Biochemist: Our target is an ASCH domain-containing protein from Thalassospira, possibly just one domain of it.

Target sequence: MTFPTKAISIRQPWCHHILFDGKDIENRDWQTTYRGPVLIHASASFDGYAADRRAFVAKHPESHLGGIVGMVEITDCVSSSTSEWFYGRFGFVLRNPIPLDFIPCKGALGFFTPVFNRSLLQVRSEAA

Starting nanobody: QVQLVESGGGLVQPGGSLRLSCAASGRRARIPFFFALAWFRQAPGQGLEAVATISVMFGITYYADSVKGRFTISRDNSKNTLYLQMNSLRAEDTAVYYCAAARSSYDGYLYWGQGTLVTVSS

Modelled complex:
Amino acid sequence: MTFPTKAISIRQPWCHHILFDGKDIENRDWQTTYRGPVLIHASASFDGYAADRRAFVAKHPESHLGGIVGMVEITDCVSSSTSEWFYGRFGFVLRNPIPLDFIPCKGALGFFTPVFNRSLLQVRSEAA
Amino acid sequence: QVQLVESGGGLVQPGGSLRLSCAASGRRARIPFFFALAWFRQAPGQGLEAVATISVMFGITYYADSVKGRFTISRDNSKNTLYLQMNSLRAEDTAVYYCAAARSSYDGYLYWGQGTLVTVSS
């Protein structure tokens, strides 16, 4: 399996929804011509109140912040969609989410090339 | 487009109760796909006040100090409806009450109802 070098940083719980709950849109106020695989970096920041973060961590101990958590394919960039997950100015259309073993690393704005030991990239083995 | 429609306002005596409802409808309007829902109010000549909020994922609630112990926010996902139970009403609770919804903490509350008037007087 080949892994992309490109990543995008996304706050939890939205990474969890992309990887496990069928979230097929990443909402952004900027557009992209990039199409292809991208690593999902879970931001160190959580999208929610402190109590929501604590509840999320308790319910999903396998989910992480501050590092690589999976990968997904960007297939389109749209300004309108019927998806229940679309609400932004632009939506990156996502397909084929794959959970990966967690690798802590720094995030950045936009698309970026994260710095970490790439030999650690591995599809999460618990699915079977 | 999300539509929020409040109902249940009216005239009530001090010490009375009301239950406000906010029905969400339209495209992309299912409650589980929001980040948070809230009730705001605006009394005559005053600014907008956040009365109660509820986070969607885990149902965590927050209340203004002026309403704690008297008001309860809740939702029913099967009816796609947000509620505000208002007990022990006081004259100072007189206001237009607005339902609001947010998709994320970044953008704040972008979807608003038209408001429903609650008048508390003898």

Where is the site?

Structural biologist: It spans helical target residues, including D52 and F56, and loops around R11, D47 to Y49 and S81 to Y87. Numbering runs sequentially along each chain, without an antibody scheme. All structures and binding effects here are computed, not measured.

Biochemist: In the binder's CDR3, R103 rests against target Y87. Verdict on R103F?

Structural biologist: Detrimental, by prediction. The mutant cannot be placed reliably, so its contacts are unknown. Arginine's charge may matter near the target's acidic E84.

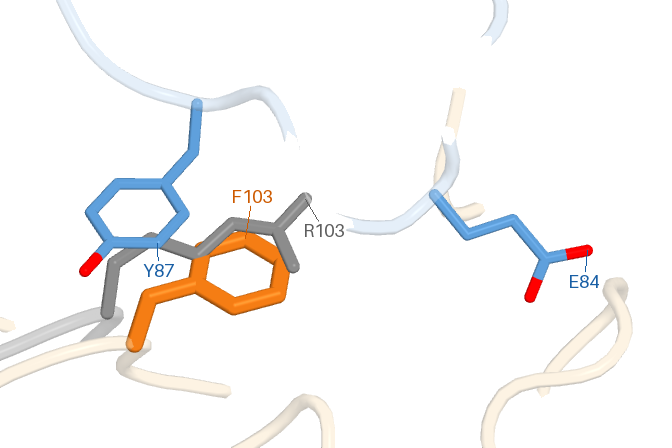
R103F with target E84 and Y87, showing the old side chain in gray, the new in orange and target residues in blue. Dashes in these pictures mark polar contacts in a single prediction; the discussion ignores those that don't recur across predictions.

Biochemist: A29 in CDR1 only grazes target E84. Say we introduce A29S: gain, loss or no real change?

Structural biologist: No real change is predicted. Serine also just brushes E84, so its hydroxyl probably adds little.

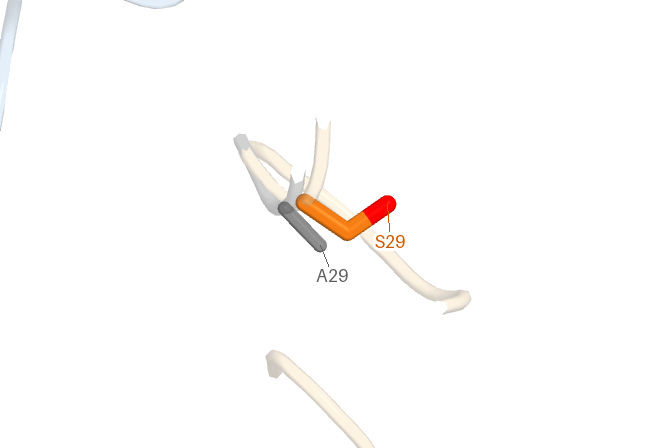
A29S, with no target residue close enough to draw.

Biochemist: Back to binder R103, against target Y87. Is R103I a weaker or stronger partner?

Structural biologist: Weaker, the predictions suggest, with no dependable placement. Aromatic and aliphatic replacements both lose ground, hinting that hydrophobicity cannot replace arginine's charge or reach.

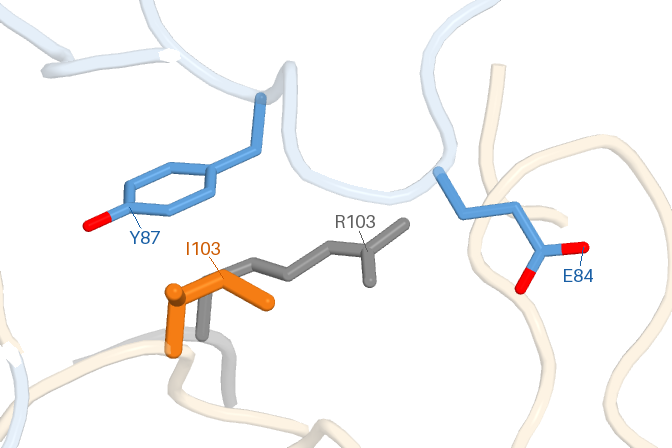
R103I with target E84 and Y87.

Biochemist: F33 in CDR1 lies against target E84 and W85. Is F33R likely to strengthen binding?

Structural biologist: No, it is expected to weaken it, and the geometry is uncertain. Arginine could in principle pair with E84, but a ring beside W85 may be worth more.

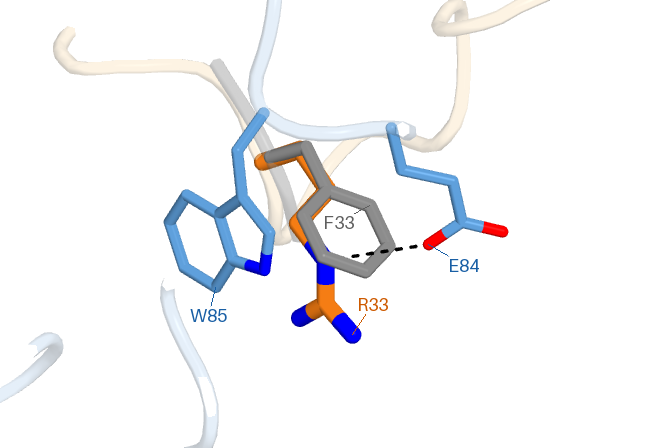
F33R with target E84 and W85.

Biochemist: S55 in CDR2 touches target Y49 and hydrogen-bonds to D52. Verdict on S55N?

Structural biologist: Detrimental in the modelling, with no trustworthy structure. Asparagine can still donate a hydrogen bond, but its longer amide may fit poorly where the hydroxyl sits.

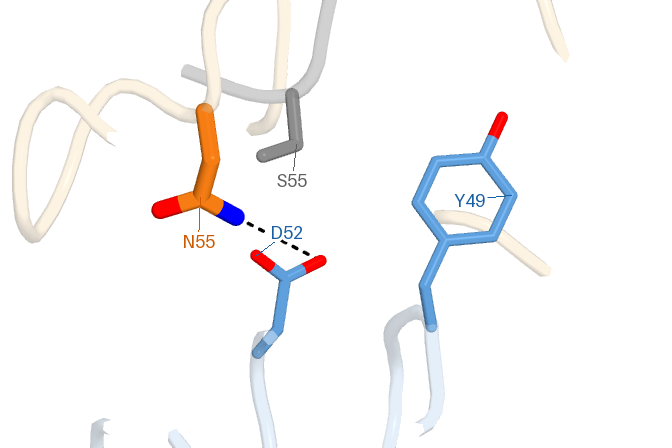
S55N with target Y49 and D52.

Biochemist: F35 in CDR1 sits against target G48. Suppose we make F35K: gain, loss or no real change?

Structural biologist: No real change is computed, so F35 stays. The ring may be dispensable, though without a reliable placement I can't say what lysine does.

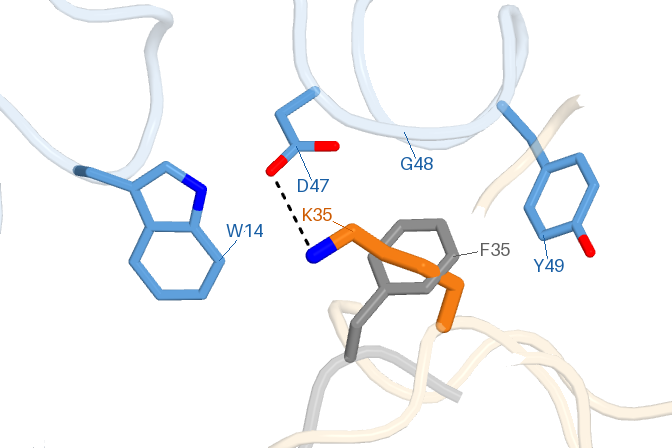
F35K with target W14, D47, G48 and Y49.

Biochemist: D107 in CDR3 hardly reaches target Y87. Does D107G make a weaker or stronger partner?

Structural biologist: Apparently neither, as modelled. Glycine makes no consistent contact, while binder S105 settles against target D47. The aspartate seems to contribute little, and the parent sequence stands.

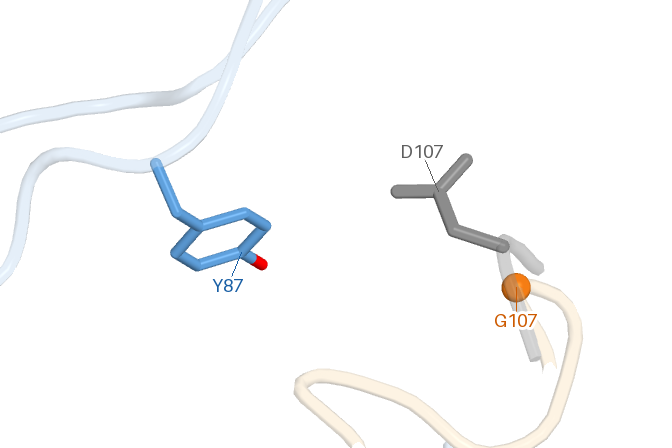
D107G with target Y87.

Biochemist: I60 in CDR2 leans on target A51 and D52. Is I60N likely to strengthen binding?

Structural biologist: No, predicted binding weakens. The new contacts are unresolved, but a polar amide probably covers this helix surface less well than isoleucine's hydrocarbon.

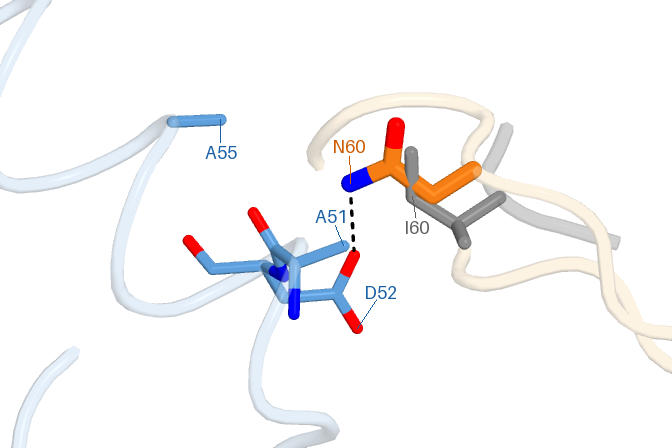
I60N with target A51, D52 and A55.

Biochemist: Consider binder F33 again, beside target E84 and W85. Verdict on F33Y?

Structural biologist: Neutral, by prediction, and not kept. Its arrangement is uncertain, but tolerance of tyrosine and not arginine suggests that the ring matters.

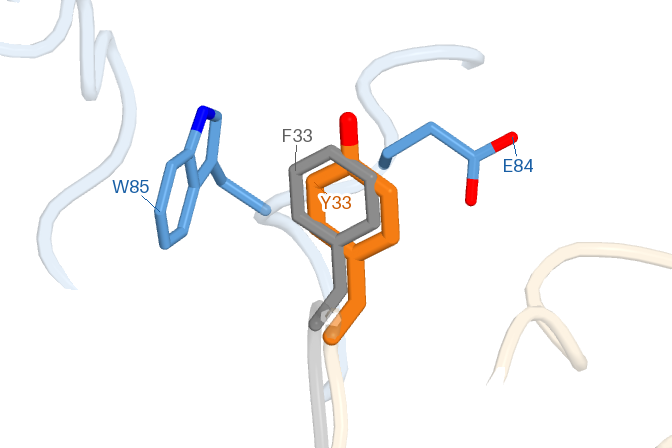
F33Y with target E84 and W85.

Biochemist: S104 in CDR3 skims target D47 and Y87. Say we engineer in S104G: gain, loss or no real change?

Structural biologist: A predicted loss, with no clear binding geometry. Such faint contacts don't explain it; perhaps glycine makes the loop too flexible.

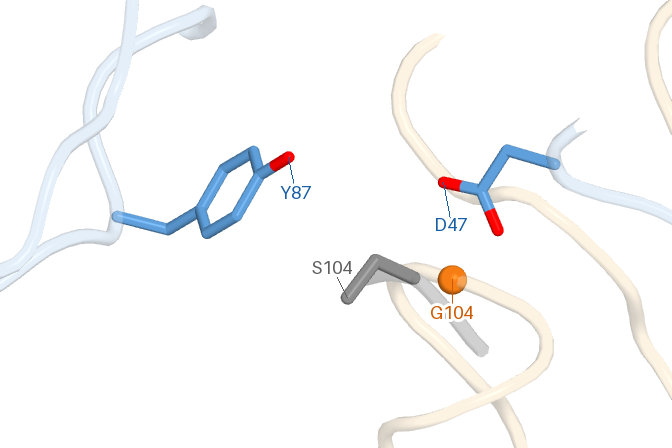
S104G with target D47 and Y87.

Biochemist: Binder S55 still meets target Y49 and hydrogen-bonds to D52. Is the S55T mutant a weaker or stronger partner?

Structural biologist: Stronger, it appears from the modelling, so S55T enters the parent sequence. Threonine keeps both interactions and adds packing against D52, while binder S105 gains packing against target D47. The extra methyl probably fills space without sacrificing the hydroxyl.

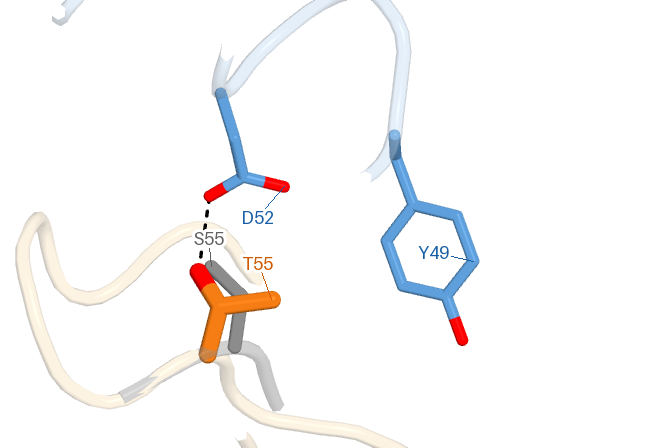
S55T with target Y49 and D52.

Biochemist: In that parent sequence, M57 of CDR2 nestles among target P13, H17 and F56. Is M57S likely to strengthen binding?

Structural biologist: No, it is predicted to weaken it greatly. No reliable structure emerges, but serine is probably too short and polar for this largely hydrophobic patch.

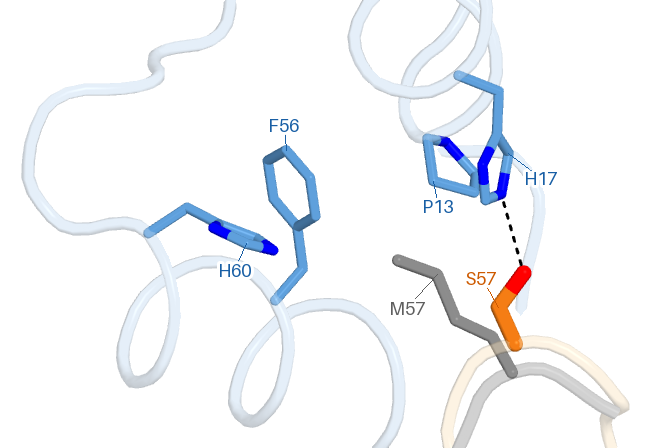
M57S with target P13, H17, F56 and H60.

Biochemist: Y106 in CDR3 contacts target R11 and D47. Verdict on Y106M?

Structural biologist: Beneficial, as computed, and it joins S55T in the parent sequence. Methionine keeps the R11 contact and gives up D47. That alone doesn't explain a gain, though a flexible chain may fit alongside R11 more easily.

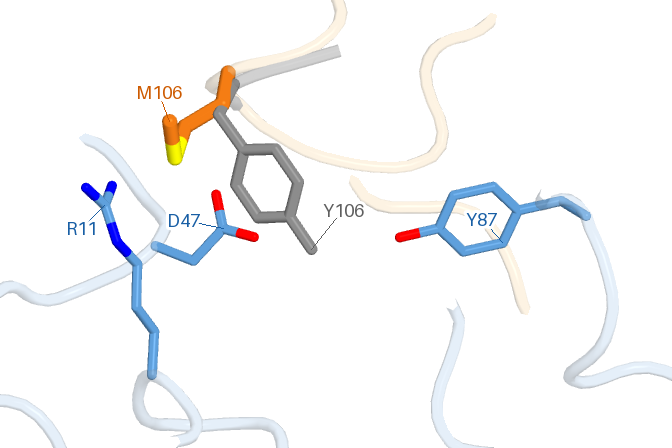
Y106M with target R11, D47 and Y87.

Biochemist: Y109 in CDR3 makes only glancing contact with target Y49. With Y109F, is there a gain, a loss or no real change?

Structural biologist: A large predicted gain, so this mutation is kept too. Phenylalanine's contact with Y49 is just as marginal, leaving the effect unexplained. Removing the hydroxyl might ease burial of the ring or help position CDR3.

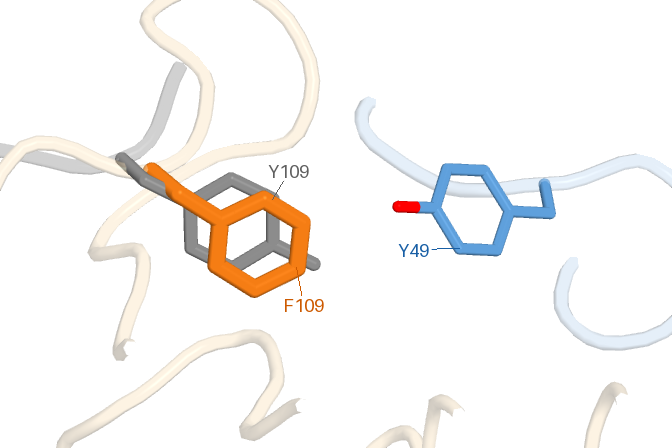
Y109F with target Y49.

Biochemist: Binder T55 now fits against target Y49 and D52, hydrogen-bonding to the latter. Is T55H a weaker or stronger partner?

Structural biologist: Far weaker, by prediction, so threonine stays. Histidine keeps those local interactions, but binder F35 loses its packing with target Y49, binder Y62 its hydrogen bond to target D52, and binder S105 its packing with target G48. The bulky ring probably shifts the surrounding interface.

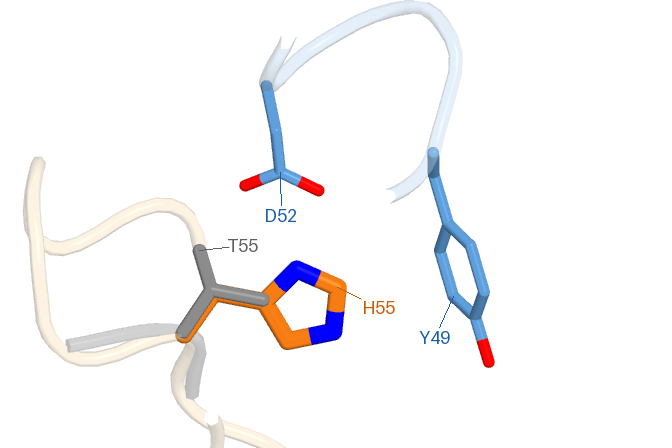
T55H with target Y49 and D52.

Biochemist: Which design comes out best overall?

Structural biologist: S55T/Y106M/Y109F, which has a confidently modelled interface and is predicted to bind far better than the starting nanobody.

Final sequence: QVQLVESGGGLVQPGGSLRLSCAASGRRARIPFFFALAWFRQAPGQGLEAVATITVMFGITYYADSVKGRFTISRDNSKNTLYLQMNSLRAEDTAVYYCAAARSSMDGFLYWGQGTLVTVSS

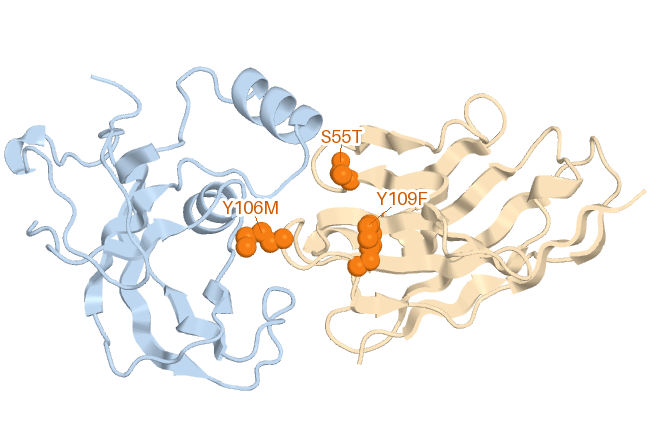
The final complex, with the target pale blue, the binder pale orange and the S55T/Y106M/Y109F side chains as orange spheres.

Biochemist: So what does this target want from a binder?

Structural biologist: In CDR2, the predictions favor a long hydrophobic side chain at 57 for target P13, H17 and F56, and a nonpolar one at 60 for target A51 and D52. Position 55 suits a small hydroxyl-bearing residue facing target Y49 and D52, with threonine the best of those tried. In CDR1, they favor an aromatic at 33 beside target W85. In CDR3, they favor arginine at 103 against target Y87, methionine over tyrosine at 106 beside target R11, and phenylalanine over tyrosine at 109.

Binder R28, Y62 and S105 also supply modelled hydrogen bonds, and binder F58 covers the helix around target F56, but no mutant tests them. The predictions argue against asparagine or histidine at 55, smaller or polar replacements at 57 and 60, arginine at 33, hydrophobic replacements at 103 and glycine at 104.